The target is a putative XRE-type DNA-binding protein from Longimicrobium, possibly just one domain of it.

Target sequence: MIGHVTPADANIFADLGFEPIEAASLFLRSQLMRELVVIMRQRELKQQEAAALFGVSQPRVSELKRGKIDSFTIDSLVNMLAHAGMEVRVSLKKADEPRVVAPEVEEEWPEPEHALG

Starting nanobody, numbered sequentially along the chain: QVKLEESGGGLVQAGGSLRLSCAASGRTFSNYAAGWFRQTPGKERELVAAILPGSSTTHYADSVKGRFTISRDNAKSTVYLQMNSLKPEDTAVYYCAALSPLDGADYWGPGTQVTVSS

Computed backbone of the complex, before any changes:
């Protein structure tokens, strides 16, 4: 099974003024936490059932539902997702740049993730 | 849906203090990041202070660090901004916001005027 984590929304932590590196970590953790909450809702799990599925204690599930992002590491969230049968797939792209200059060289546009800034 | 209402604004002399409150009604507020923003006429709204959901992690604009403190009381669904050592430059309409990192929704209050006289 292949899991996929994609940013869907703007990074609200950057909007709240957190430093870019910290905002990126908070945002990724919030996305992983959202997926866990979605699983709980879709499978109609009570907290005790979710704790068993995610391989954690009930207090940890309570923290998850309350959105206590700073209590979770990316590692712990990936482990919880794996216990639920989900794979987290990671992809990287260059974060910063608006295109300053078009690729000068090739007639064909070279890369699949052209991104667009 | 969440409805926010600010209170505690008013006129105060430079060097004085005010405490703003933002009361939330509707859904559970503790799952939201909360923030205070301010705006003066002709300028864009700027962040003043923020607090993460379910925690005490906070962030402040440089212009208010050491003078303002954001806090929350989840049992009362209320967020506070304690403003000390006020300066005329702090004069603005102050807005409370609640932003959900889990679903992207944001809510804003109508604002409360703070005026700091010299």
């Amino acid at each position: 099974m292949i899991g996929h984590v994609t940013p869907a929304d703007a990074n609200i932590f950057a909007d709240l003024g957190f430093e870019p590196i910290e905002a990126a970590s908070l945002f990724l953790r919030s996305q992983l936490m959202r997926e866990l909450v979605v699983i709980m809702r879709q499978r109609e799990l009570k907290q005790q059932e979710a704790a068993a599925l995610f391989g954690v204690s009930q207090p940890r599930v309570s923290e998850l539902k309350r959105g206590k992002i700073d209590s979770f590491t990316i590692d712990s969230l990936v482990n919880m997702l794996a216990h639920a049968g989900m794979e987290v797939r990671v992809s990287l792209k260059k974060a910063d740049e608006p295109r300053v200059v078009a690729p000068e060289v090739e007639e064909e546009w070279p890369e699949p993730e052209h991104a667009l800034g | 849906q969440v409805k926010l209402e600010e209170s505690g604004g008013g006129l105060v002399q430079a060097g004085g203090s005010l405490r703003l409150s933002c009361a939330a009604s509707g859904r559970t507020f503790s799952n939201y990041a909360a923030g205070w923003f301010r705006q003066t006429p002709g300028k864009e709204r700027e962040l003043v202070a923020a607090i993460l959901p379910g925690s005490s992690t906070t962030h402040y604009a440089d212009s208010v660090k050491g003078r303002f403190t954001i806090s929350r009381d989840n049992a009362k669904s209320t967020v506070y901004l304690q403003m000390n050592s006020l300066k005329p430059e702090d004069t603005a309409v102050y807005y409370c916001a609640a932003l959900s990192p889990l679903d992207g929704a944001d809510y804003w209050g109508p604002g409360t005027q703070v005026t700091v006289s010299s």

All structures and outcomes here come from a prediction model, and none has been tested by experiment.

The first trial changes the nanobody's glycine 54 to asparagine in CDR2 and proline 101 to valine in CDR3. The design ranks higher and becomes the current lead. The start has no reliably predicted binding mode, but now Asn54 hydrogen bonds to the target's Arg66 backbone and, through its own backbone, to Lys68. Val101 nestles against the target's Ile12, Phe13 and Gly67, a nonpolar surface that suits it. Either substitution, or both, could explain the gain.

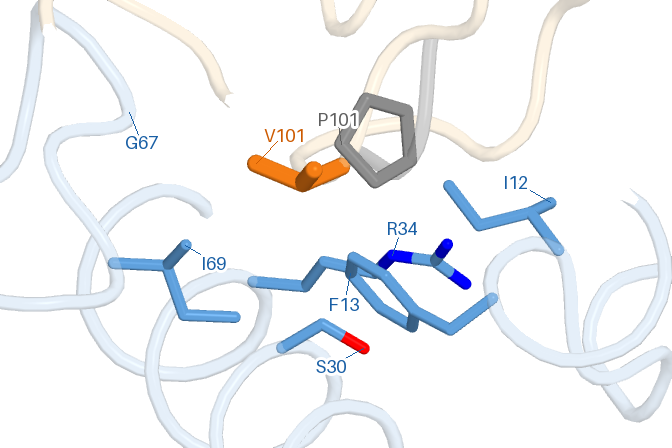
Proline 101 to valine near target Ile12, Phe13 and Gly67, with the old side chain gray, the new one orange and target residues blue. Here and below, any dashes link polar atoms that lie close in one sampled model; some don't hold up in repeat predictions, and the text doesn't count them.

Trial two takes leucine 52 to valine in CDR2 and tyrosine 107 to phenylalanine in CDR3. This variant ranks lower, and the model cannot place it with confidence. In the current lead, Leu52 lies against the target's Phe13 and Phe18, and Tyr107 against its Gly3. Valine may be too short to reach the two rings, though the lost tyrosine hydroxyl could also matter.

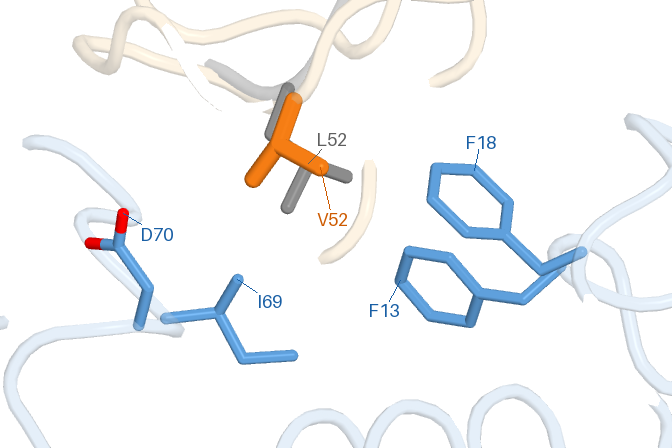
Leucine 52 to valine, beside target Phe13 and Phe18.

Next come valine 101 to tyrosine and leucine 102 to valine, both in CDR3. By the model, this design is less likely to bind, and its placement is uncertain. Tyrosine may crowd the spot Val101 fills beside the target's Ile12 and Phe13, while a shorter residue 102 may lose Leu102's contact with the target's Met33, Val37 and Gly67.

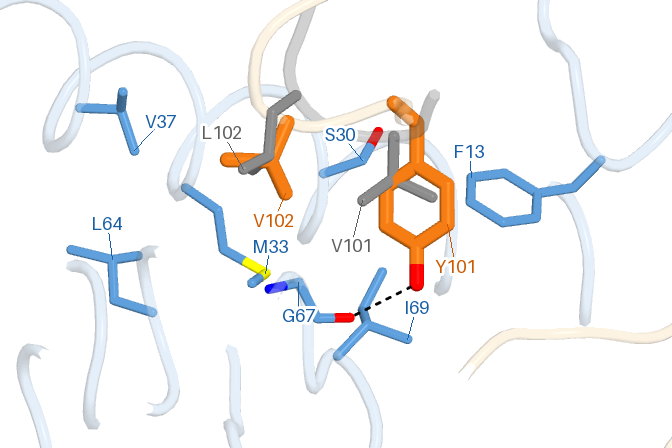
Valine 101 to tyrosine and leucine 102 to valine, near target Phe13, Met33, Val37 and Gly67.

Trial four, asparagine 54 to glutamine, leaves the ranking about the same, so asparagine stays. The longer amide still hydrogen bonds to the target's Arg66, and the backbone bond to Lys68 survives. Elsewhere, the nanobody's Leu102 gains a backbone hydrogen bond to target Arg34, while its Gly104 and Asp106 lose theirs to target Thr6 and His4. Either amide seems acceptable here.

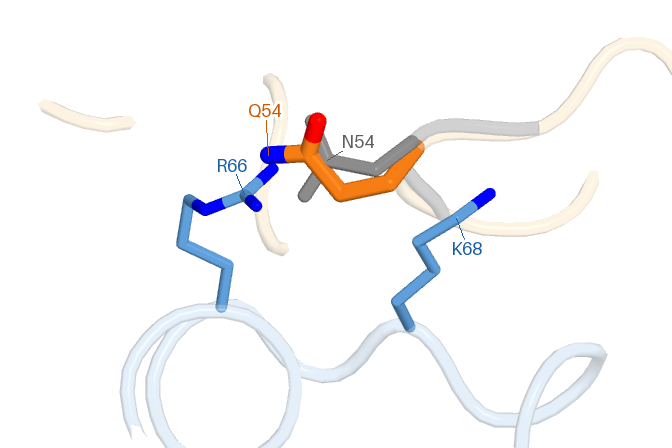
Asparagine 54 to glutamine, next to target Arg66 and Lys68.

Trial five pairs valine 101 to leucine with aspartate 103 to methionine in CDR3. The pair is predicted to destabilize the complex, and no dependable arrangement emerges. Leucine is nonpolar like valine, but its shape may fit less well against the target's Ile12 and Phe13. Asp103 only grazes the target's Arg34, yet removing a negative charge near that arginine could also cost something.

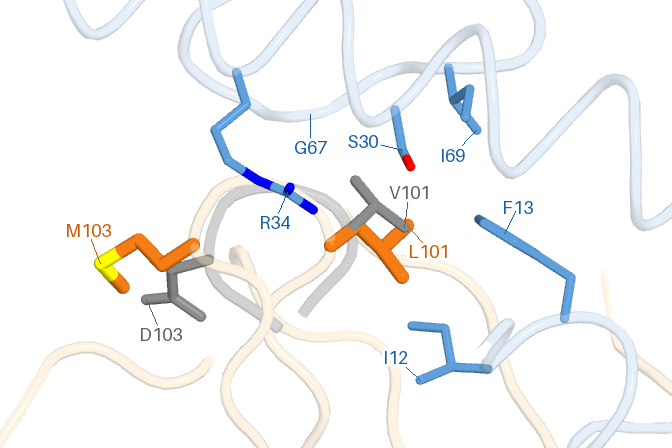
Valine 101 to leucine and aspartate 103 to methionine, near target Ile12, Phe13 and Arg34.

With valine 101 to serine and alanine 105 to glycine, again in CDR3, the design ranks lower. The model finds no convincing way to dock it. Serine offers little nonpolar surface to the target's Ile12 and Phe13. Ala105 merely brushes target His4, Val5 and Thr6, but glycine there might loosen the loop.

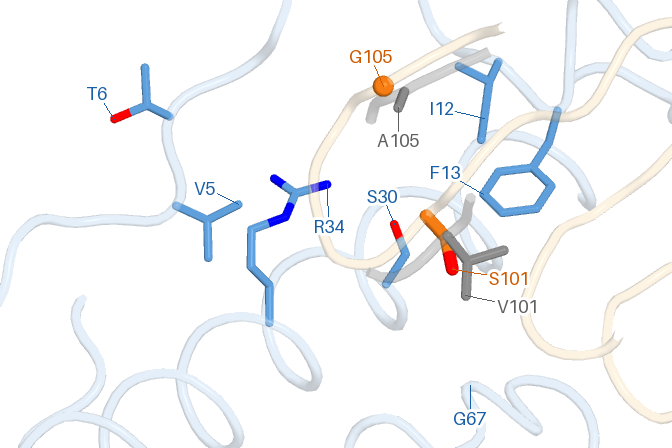
Valine 101 to serine and alanine 105 to glycine, with target Val5, Thr6, Ile12 and Phe13.

Trial seven, tyrosine 107 to glutamine, makes no real difference to the ranking and is not kept. Glutamine gives up the contact with target Gly3 and finds no lasting replacement. The nanobody's Gly104 and Asp106 again lose their bonds to target Thr6 and His4, while its Val101 reaches target Ser30 and its Leu102 backbone bonds to Arg34. Contacts with the target's N-terminus thus look exchangeable, and Leu52 becomes the likelier explanation for trial two.

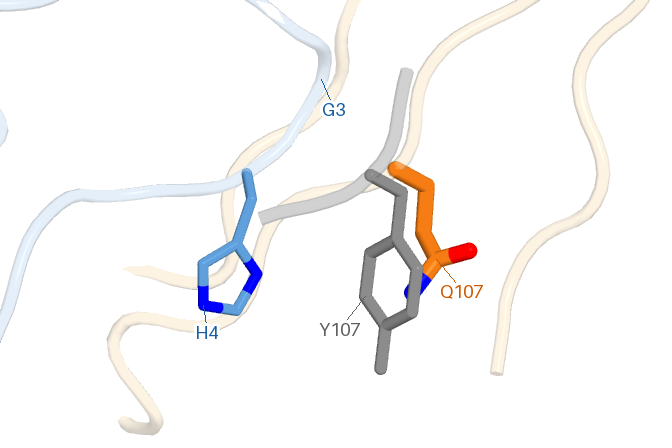
Tyrosine 107 to glutamine, near target Gly3 and His4.

In trial eight, alanine 33 to aspartate in CDR1 accompanies aspartate 106 to leucine in CDR3. The model rates binding less likely and settles on no clear orientation. Ala33 sits just within reach of the target's Leu16, an unfavorable neighbor for a charge. Asp106 pairs its backbone with target His4 and hydrogen bonds to Thr6, which a leucine side chain cannot do. The two effects cannot be separated.

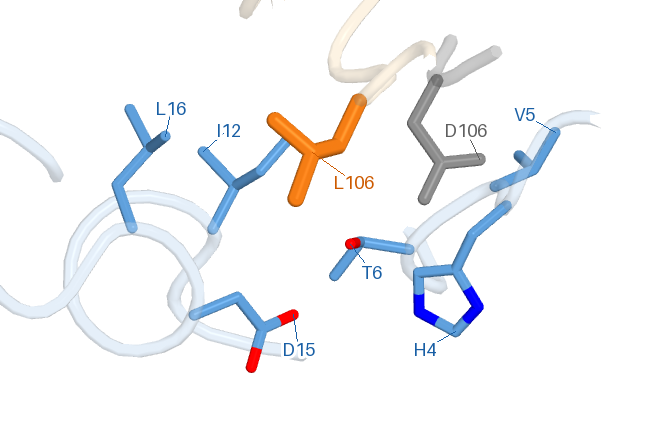
Aspartate 106 to leucine, near target His4, Val5 and Thr6.

Trial nine changes only alanine 50 to leucine, in CDR2. It ranks lower, with no trustworthy placement. Ala50 already rests on the target's Leu16, so there is probably no room for a larger side chain, even a nonpolar one.

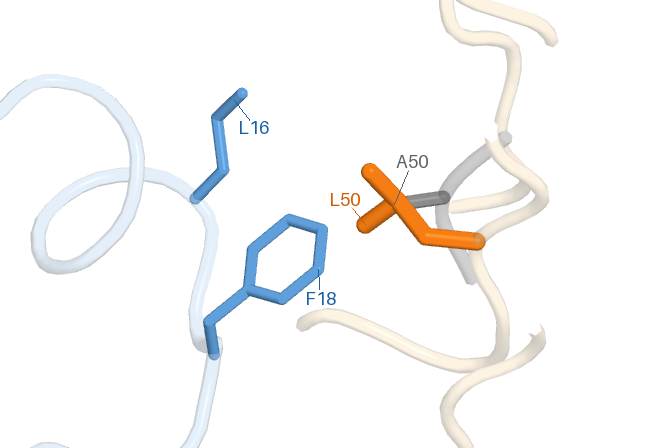
Alanine 50 to leucine, beside target Leu16 and Phe18.

Trial ten combines asparagine 54 to phenylalanine with valine 101 to threonine. Together they are predicted to destabilize the complex, whose geometry becomes uncertain. Phenylalanine cannot make the side-chain hydrogen bond to target Arg66. Threonine keeps valine's shape but brings a hydroxyl to the target's nonpolar Ile12 and Phe13. Either could be responsible.

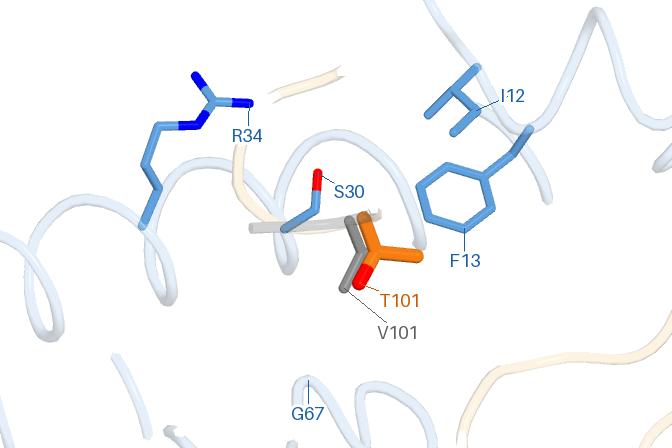
Valine 101 to threonine, near target Ile12, Phe13 and Gly67.

Trial eleven is histidine 59 to serine, in CDR2. It ranks higher and takes over as the current lead. His59 hydrogen bonds to the target's Gly17 backbone and leans on Gly17 and Phe18. Serine bonds to the Leu16 backbone instead and still touches Phe18. A small hydroxyl side chain plausibly fits more closely where the target's helix turns into a loop.

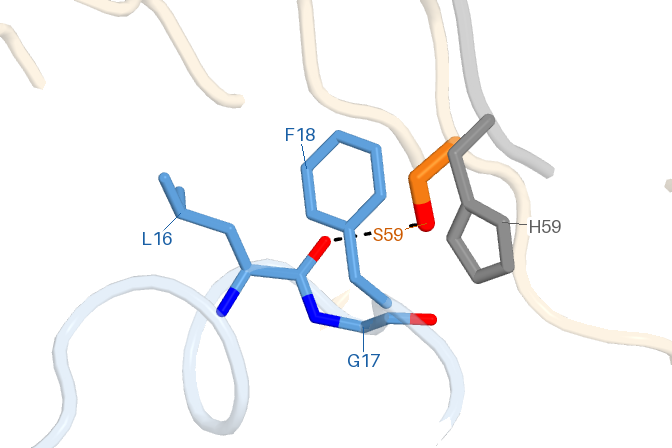
Histidine 59 to serine, against target Leu16, Gly17 and Phe18.

Trial twelve brings leucine 52 to tryptophan and alanine 105 to threonine. The ranking falls far lower, and the model loses confidence in the binding mode. Ala105 has only a glancing contact with target His4 and Val5, so suspicion falls mainly on tryptophan, which may be too bulky for Leu52's place against target Phe13 and Phe18.

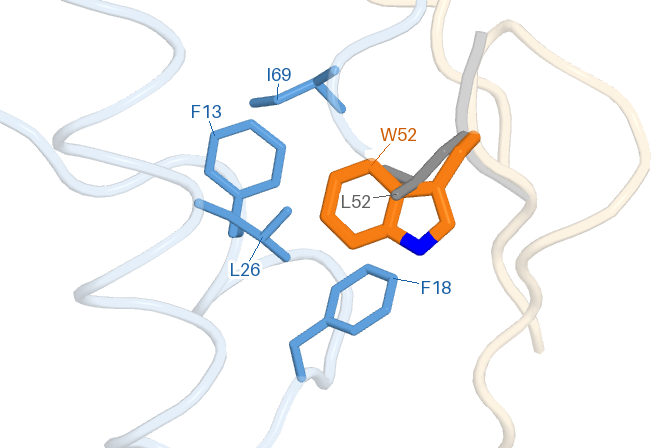
Leucine 52 to tryptophan, laid onto the earlier design's pose, with target Phe13, Phe18 and Leu26.

Trial thirteen makes two CDR2 substitutions, serine 55 to arginine and serine 59 to tyrosine. By the model, the result is far less likely to bind, and it cannot be reliably positioned. Ser55 hydrogen bonds to the target's Asp70, and Ser59 to its Leu16 backbone. Arginine might seem a good partner for aspartate, but both replacements are much longer, and either may overfill its site.

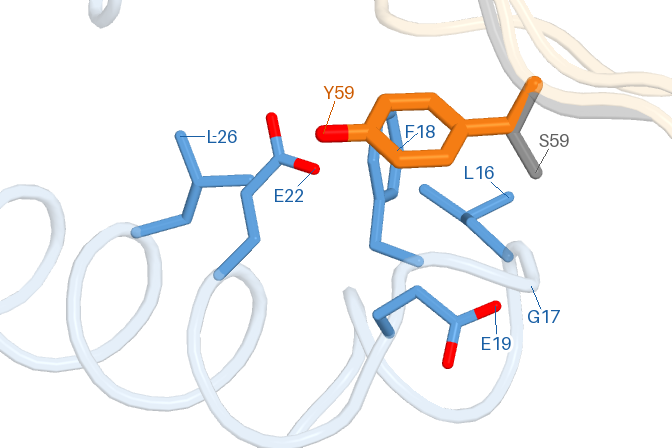
Serine 59 to tyrosine, laid onto the earlier design's pose, with target Leu16, Gly17 and Phe18.

Trial fourteen, alanine 50 to glycine with serine 59 to glycine, ranks lower. Gly50 trades alanine's packing on target Leu16 for a backbone hydrogen bond to it. Gly59 loses serine's hydrogen bond and only skims target residues 16 to 18. The nanobody's Leu52 and Leu99 gain contacts with target Leu26 and Leu16, respectively, and its Lys65 forms a salt bridge with target Glu19. Apparently these do not make up for the missing side chains.

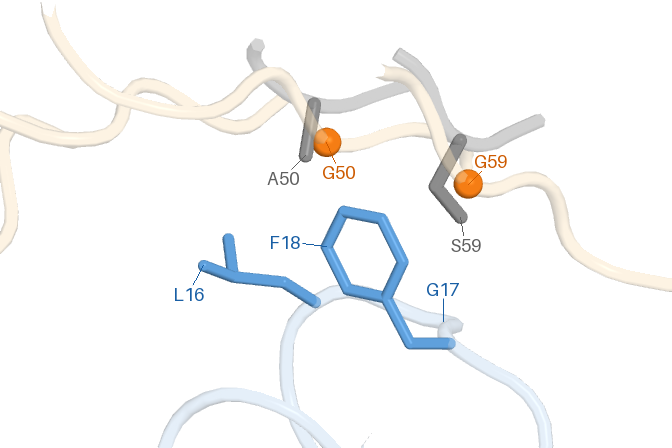
Alanine 50 to glycine and serine 59 to glycine, facing target Leu16, Gly17 and Phe18.

In trial fifteen, serine 59 to threonine is predicted to destabilize the complex. Threonine still touches target Phe18 but lacks the hydrogen bond to the Leu16 backbone, perhaps because its methyl group turns the hydroxyl away. The nanobody's Thr57 also loses Phe18, although its framework residues Phe37 and Leu47 gain contacts along target residues 15 to 17. Having a hydroxyl is evidently not enough.

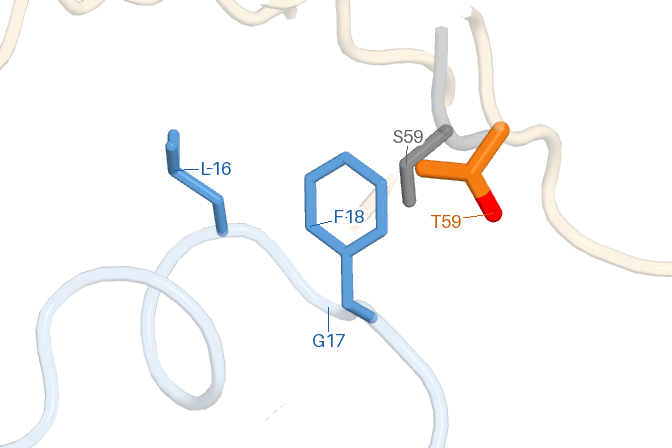
Serine 59 to threonine, beside target Leu16, Gly17 and Phe18.

Trial sixteen changes leucine 99 to phenylalanine and leucine 102 to phenylalanine in CDR3. The design ranks higher and becomes the current lead. Leu99 hardly reaches the target's Ile12 and Leu16, whereas Phe99 sits against Leu16. In the previous lead, Leu102 rests only on target Met33; Phe102 covers Met33, Arg34, Val37 and Gly67, and its backbone hydrogen bonds to Arg34. The nanobody's Leu52 and Val101 also reach target Leu26 and Ile69, respectively. The rings probably fill nonpolar space more completely, though neither is tested alone.

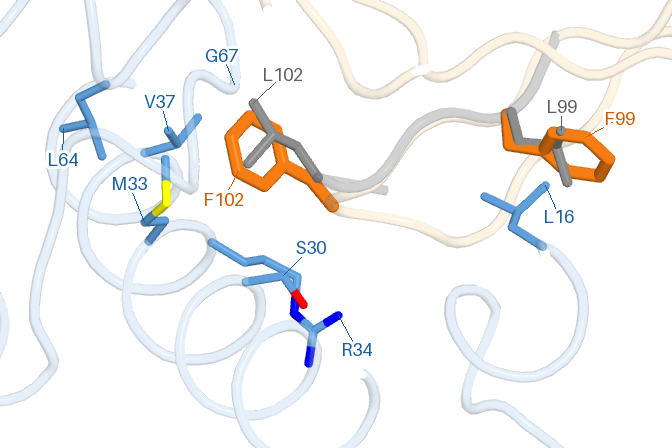
Leucine 99 to phenylalanine and leucine 102 to phenylalanine, with target Leu16, Met33, Arg34 and Val37.

That design is the best overall, carrying Asn54, Ser59, Phe99, Val101 and Phe102. It ranks far higher than the start, and the model is moderately confident in its interface.

Final sequence: QVKLEESGGGLVQAGGSLRLSCAASGRTFSNYAAGWFRQTPGKERELVAAILPNSSTTSYADSVKGRFTISRDNAKSTVYLQMNSLKPEDTAVYYCAAFSVFDGADYWGPGTQVTVSS

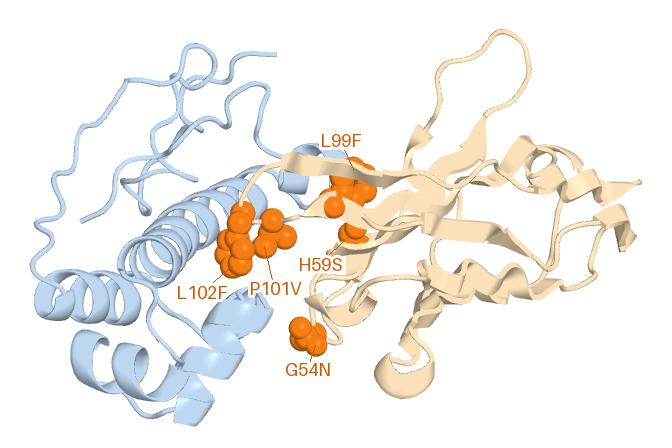
The whole final complex, with the target pale blue, the nanobody pale orange and the side chains that differ from the start as orange spheres.

So what does this target want? The predictions favor a nonpolar core of carefully matched sizes, built from CDR2 and CDR3. The nanobody's Leu52 meets target Phe13, Phe18 and Leu26, and its Val101 meets Ile12, Phe13 and Ile69. Target Leu16 takes a small Ala50 and an aromatic Phe99, while the surface around target Met33 and Val37 accommodates Phe102.

Around that core, the predictions favor uncharged hydrogen-bonding side chains: an amide at 54 for target Arg66, Ser55 and Thr57 for target Asp70, and serine at 59 for the target's Leu16 backbone. Position 107 appears to matter less. The clearest things to avoid are bulk at 50 and threonine or histidine at 59. On the weaker evidence of paired substitutions, the predictions also disfavor resizing 52, replacing Val101, shrinking 102, placing a charge at 33, and putting large side chains at 55 or 59.